Student: The target is the Co-chaperone DjlA N-terminal domain-containing protein from Spirosoma, and the site is a mostly helical surface.

The target sequence is: MAVQDLYMGLGALAYAVAKADGQLHSAESRAIRELLEAEPFGDVARCAFTLKEFHNDSPEEAYQFALRYFEANKRFLDRQRKFHFLRIAHTIADSHNDISDCERALLDRLKADLETL

The 93-residue minibinder starts as: DEEEEDDDDSSSEEREFVEILFAVILEDLKEVLSRLEEEKDADDDDVDKVYEAKEKLEDEIKAYRNGGVSYKGLLQAILEALDLMMDIKSENN

Predicted complex (target, then binder):
């Protein structure tokens, strides 16, 4: 159960990265939803992502949501999962063009925040 | 809010999570339905689909509470409702 909650965090994180520039187009959204569905708890991650998208949350709100779930479930967030989640965030940032300054800043912040867990 | 019954009962966290998620999705469905019903050119098919999704989700949560639907089964119903609402938002005329 707690492992599934990490994937609520992952879904919200995916949204934060995708929305970092203030724009999230439907083609990007579909690609990210497909990416998340390939994960072990992809239905959970997909719920979190689509909810944030539907409500048009800010990237910062979604990022803080993700960190709350990661922190609450940090006993299941081992180094391999941290690295895997960071890799997914990078894939999203790379999906269409060069990584923007906003996305780069967010990825650097994510790396640091995950290391302090 | 987090609520605990027993230390080893991870299903209580799961139930709290789906109850919160259900409440959010139900409110979203009500809002979408209300907006569609107020629009003069709303597609009757969309109105019917949202109403049916709301009814189905209300039935599913009752079944979940009574043990008739699994956690994963309820999540799938929630995802179907979310996908419907997103489709209506993006492709509605």

How do they meet?

Tutor: Binder helices 1 and 3 lie against target M1, M8 and the stretch from D43 to H55. All structures and binding effects here are computed, with nothing measured experimentally. Each variant is compared with the parent sequence, the best design so far.

Student: Weaker or stronger: the binder with S10R?

Tutor: Neither, by prediction, so the parent sequence stays. At this helix 1 position, neither side chain steadily touches the target. Binder F17 and L75 pick up target V44 and D43, without evident benefit.

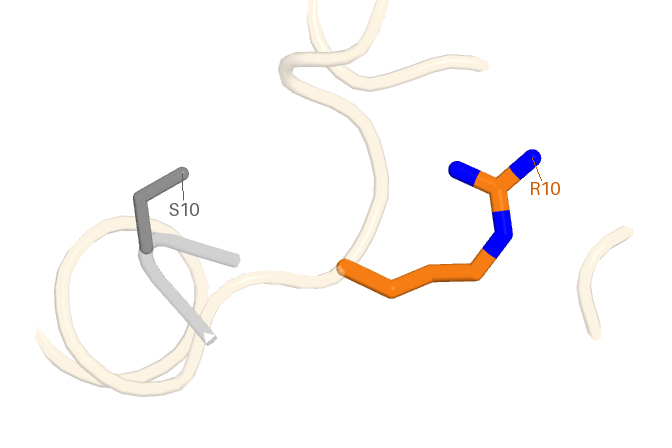
S10R, with the old side chain gray and the new orange; target residues, blue in other close-ups, are too distant to draw. The close-ups each come from a single predicted structure, whose polar contacts are dashed; the discussion ignores those that don't recur across predictions.

Student: Does S10F+Y71S disrupt association with the target?

Tutor: Yes, predicted association suffers. Binder F10 reaches target Q4, but position 71 in helix 3 loses its glancing contacts. Binder I25 also leaves target L51, and binder E14 nears the like-charged target D5. Neither replacement can be blamed alone.

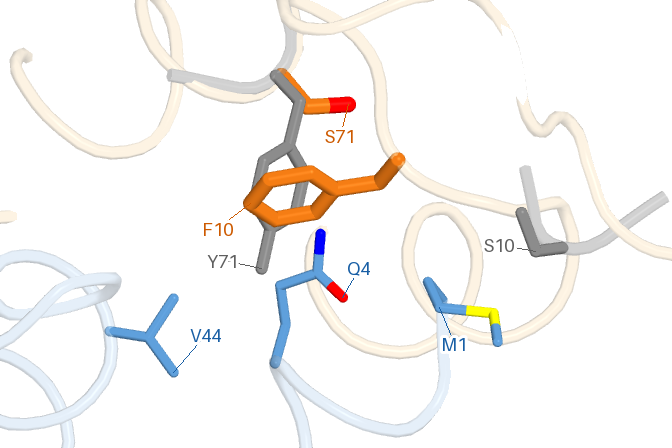
S10F+Y71S with target M1, Q4 and V44.

Student: What verdict would you give F17L?

Tutor: Very favourable; predicted binding rises sharply, and this becomes the parent sequence. In helix 1, leucine keeps phenylalanine's contact with target M8 and adds V44. The smaller, branched side chain probably fits this hydrophobic patch better.

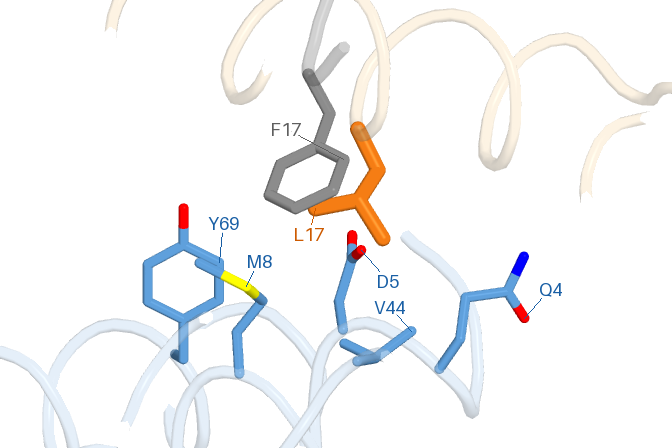
F17L with target Q4, D5, M8, V44 and Y69.

Student: What consequence does E14N+M86I have?

Tutor: Modelled binding becomes weaker. Binder N14 hydrogen-bonds to target Q4, which glutamate only grazes, while I86 keeps methionine's contacts with target T50, E53 and F54. These contacts don't explain the loss.

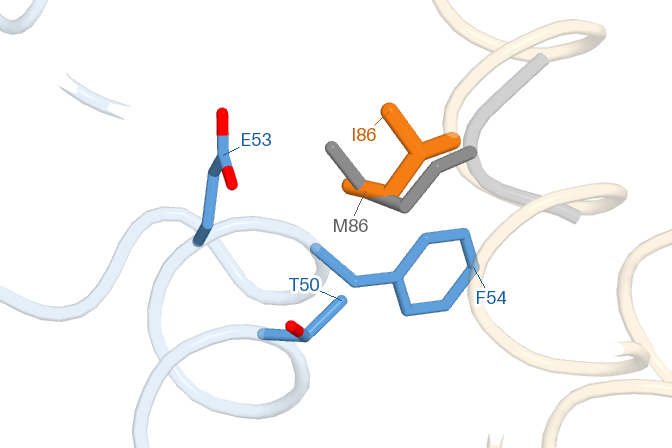
M86I with target T50, E53 and F54.

Student: Is binding weaker or stronger with L21V+K89M?

Tutor: Far weaker, by prediction, with no reliable placement of the binder. In the parent sequence, L21 rests on target M8, and K89 lies against target F54 and hydrogen-bonds to its backbone. Valine's shorter reach or methionine's inability to donate that bond could be responsible.

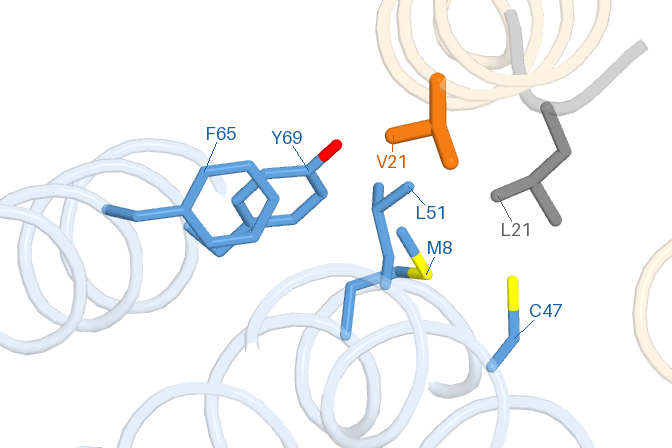
L21V with target M8, C47, L51, F65 and Y69.

Student: Does M85S disrupt association?

Tutor: Yes, severely in the prediction, and the bound arrangement becomes uncertain. Binder M85, in helix 3, sits against target F54; serine is probably too small and polar to cover that ring.

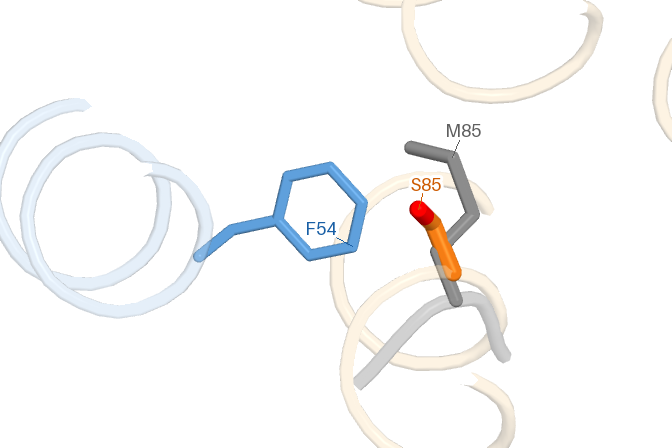
M85S with target F54.

Student: What is your verdict on V32N+L79E?

Tutor: Very unfavourable; expected binding drops steeply, leaving no dependable pose. In the parent sequence, V32 meets target F54, and L79 meets target D43, R46 and C47. Both replacements make hydrophobic positions polar, and glutamate may repel D43, but their effects aren't separated.

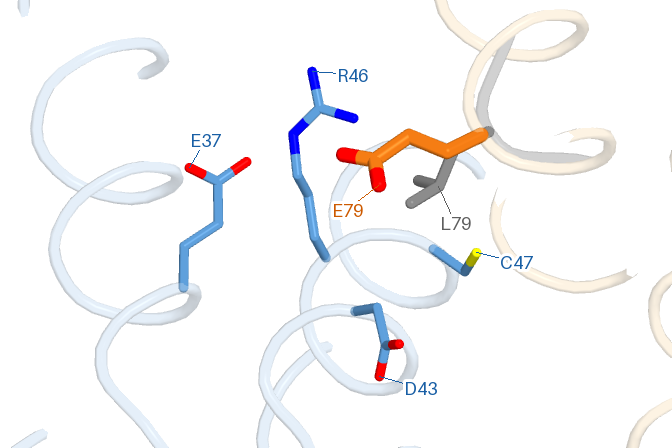
L79E with target E37, D43, R46 and C47.

Student: What does E13F+K72L do to binding?

Tutor: Predicted binding becomes much weaker. Binder position 13 trades packing against target M1 for a brush with D5. Binder position 72 loses its salt bridge to target D43 and merely grazes V44. The lost charge pair may matter, though it isn't isolated.

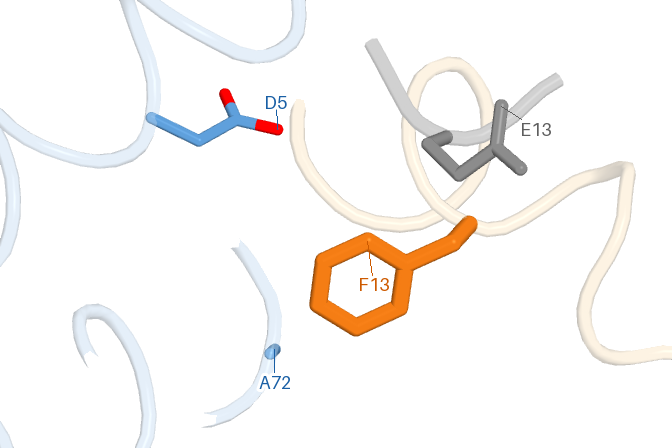
E13F with target D5 and A72.

Student: Weaker or stronger with D28A?

Tutor: Weaker, as modelled. Binder D28, in helix 1, touches target F54 and H55 and hydrogen-bonds to the histidine. Alanine retains only F54, suggesting that the H55 interaction helps.

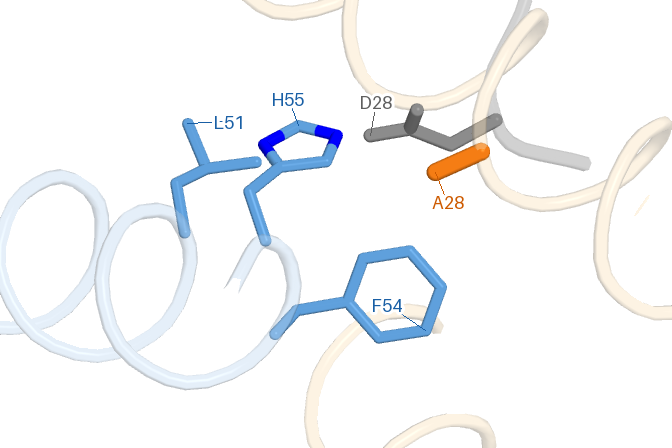
D28A with target L51, F54 and H55.

Student: Does L79A disrupt association?

Tutor: Yes, predicted association is badly disrupted. Binder L79 nestles against target D43, R46 and C47, whereas alanine scarcely reaches the latter two. It probably leaves a gap beneath helix 3.

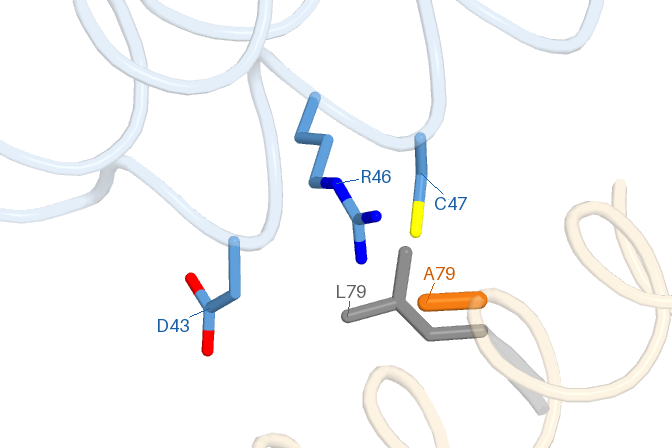
L79A with target D43, R46 and C47.

Student: How would you judge D28E?

Tutor: Unfavourable; computed binding goes down. Glutamate preserves the contacts with target F54 and H55, hydrogen bond included, so they offer no explanation. Its extra length may fit less comfortably.

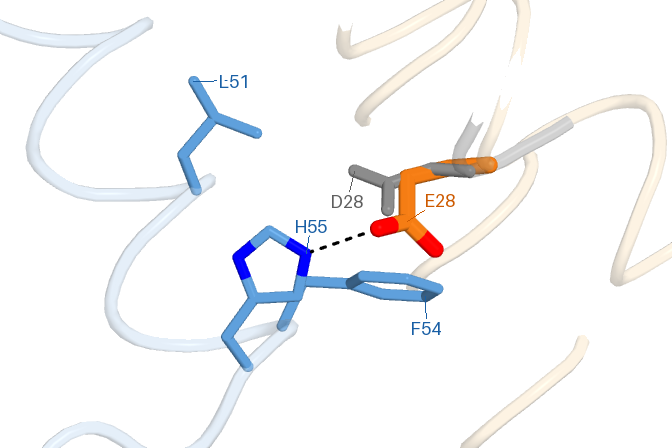
D28E with target L51, F54 and H55.

Student: What follows from E13F+D83E?

Tutor: Binding is predicted to become much weaker. Binder E83 keeps the salt bridge to target R46, but position 13 moves from target M1 to A72. Among other shifts, binder L82 loses target C47, and binder E14 approaches the negative target D5. Both variants containing E13F fare poorly, which casts suspicion on it without isolating it.

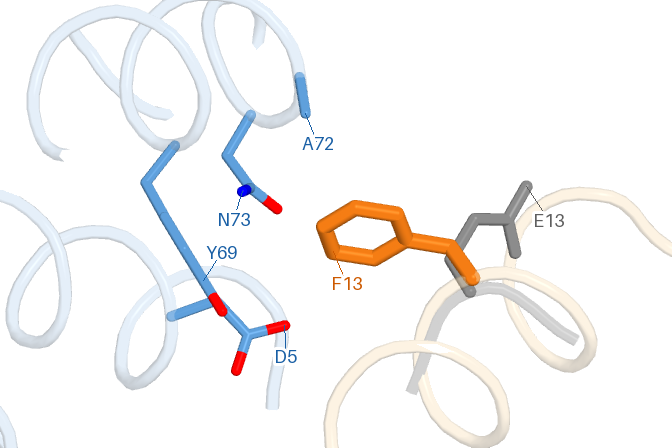
E13F with target D5, Y69, A72 and N73.

Student: Is the binder weaker or stronger with D83K?

Tutor: Much weaker, in the prediction. The salt bridge from helix 3 to target R46 disappears, and lysine finds no lasting partner. Its positive charge is presumably unwelcome beside arginine.

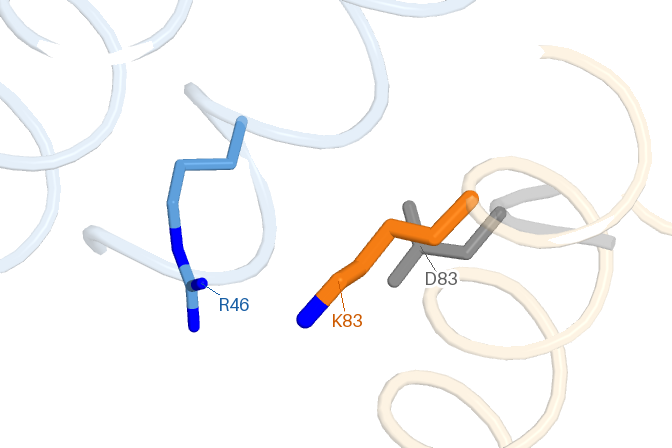
D83K with target R46.

Student: Does L17K disrupt association?

Tutor: Yes, modelled association weakens. Lysine forms a salt bridge with target D5 but gives up leucine's contacts with M8 and V44. The charge pair apparently cannot repay the lost hydrophobic packing.

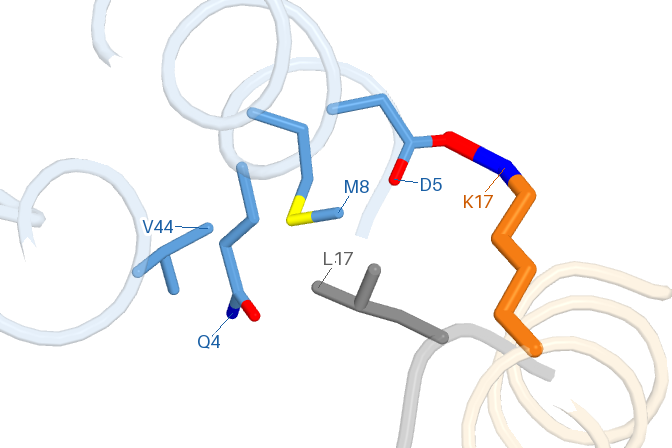
L17K with target Q4, D5, M8 and V44.

Student: What verdict does L79K get?

Tutor: Very unfavourable; predicted binding plunges, and the binder's placement is unclear. Leucine's neighbours include the acidic target D43, but also R46 and C47. Together with L79A, this suggests a need for nonpolar bulk.

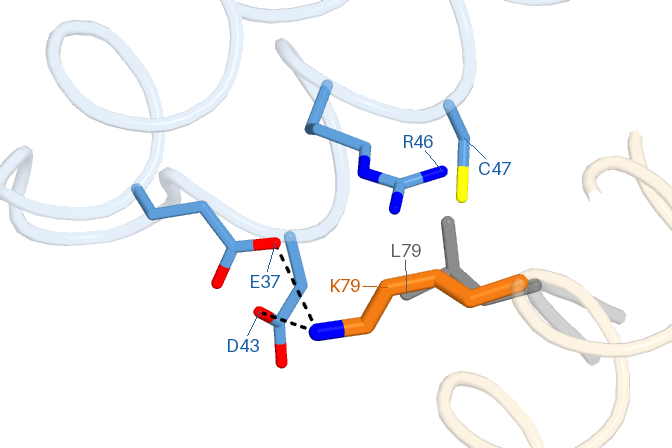
L79K with target E37, D43, R46 and C47.

Student: What consequence does L82Y have?

Tutor: Expected binding becomes far weaker. This helix 3 position keeps target T50 and L51 but exchanges C47 for F54. The large ring may not fit where leucine sits.

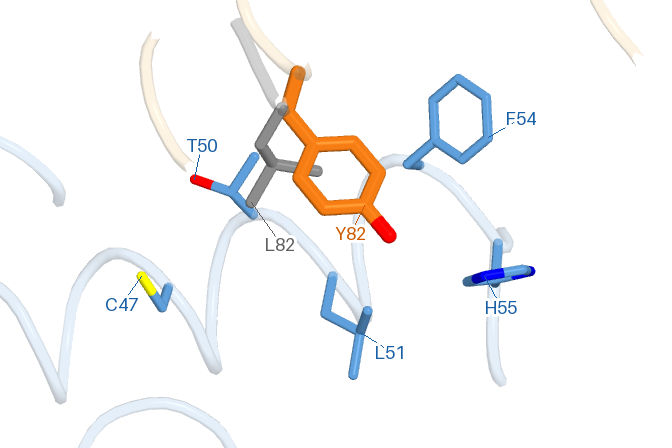
L82Y with target C47, T50, L51, F54 and H55.

Student: Weaker or stronger: the binder with E37R+Y71F?

Tutor: Stronger, by prediction, and both replacements join the parent sequence. Binder position 37, in helix 1, has no steady target contact before or after. Binder Y71 grazes target Q4 and V44, while F71, lacking the hydroxyl, grazes only V44. The contacts don't explain the gain, and neither replacement earns sole credit.

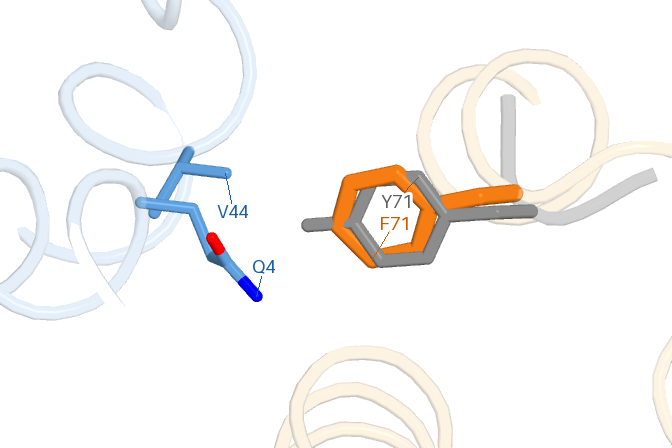
Y71F with target Q4 and V44.

Student: Does S90K disrupt association?

Tutor: No, predicted association is essentially unaffected, and the parent sequence stays. Lysine, in helix 3, hydrogen-bonds to target S26 where serine has no steady partner, but such a peripheral bond may be worth little.

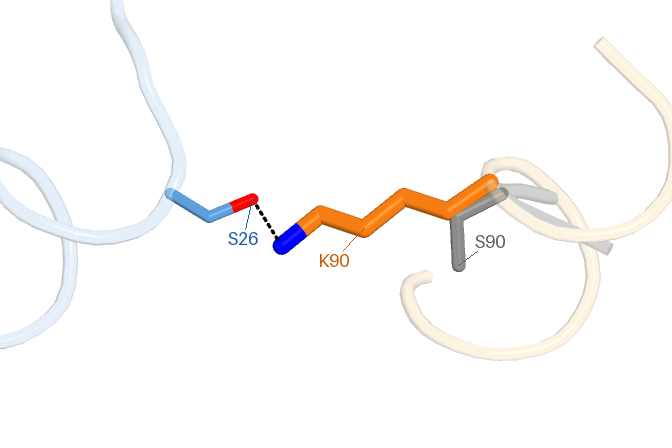
S90K with target S26.

Student: What verdict would you give D83P?

Tutor: Very unfavourable; computed binding falls sharply, and no trustworthy pose emerges. Proline cannot form aspartate's salt bridge to target R46 and may also distort helix 3.

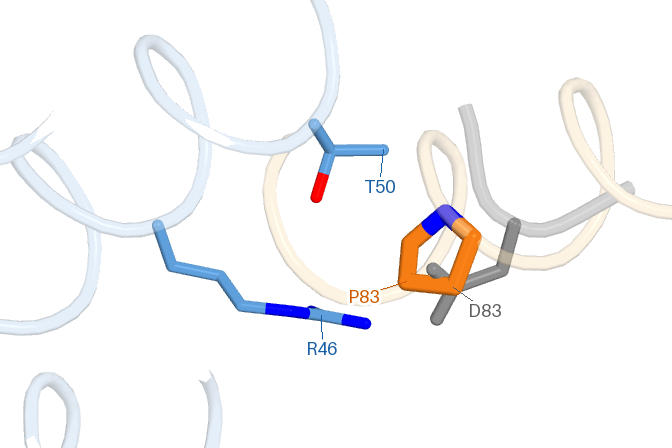
D83P with target R46 and T50.

Student: Which design is best overall?

Tutor: The one carrying F17L+E37R+Y71F, with a confidently modelled interface and far better predicted binding than the start.

Its sequence is: DEEEEDDDDSSSEERELVEILFAVILEDLKEVLSRLREEKDADDDDVDKVYEAKEKLEDEIKAYRNGGVSFKGLLQAILEALDLMMDIKSENN

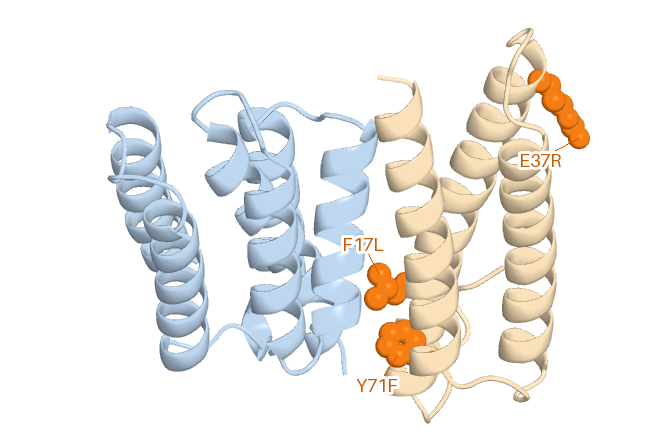
The final complex, with the target pale blue, the binder pale orange and the side chains of F17L+E37R+Y71F as orange spheres.

Student: What does this target want from a binder?

Tutor: The predictions favour closely fitted hydrophobic side chains: leucine at binder position 17 against target M8 and V44, leucines at 79 and 82 around target C47, and methionine at 85 against target F54. Among polar contacts, they favour binder D83 opposite target R46, and the short binder D28 beside target H55.

Binder L21, V32 and M86 add packing, K72 pairs with target D43, and K89 bonds to the backbone of target F54, though these are only replaced in pairs. Likewise, binder R37 and F71 are favoured only as a pair.

The predictions discourage shrinking binder positions 79 or 85, putting lysine at 17 or 79, placing aromatic rings at 17, 82 or possibly 13, and using lysine or proline at 83. A new hydrogen bond or salt bridge does not by itself promise better predicted binding, especially when it costs hydrophobic packing.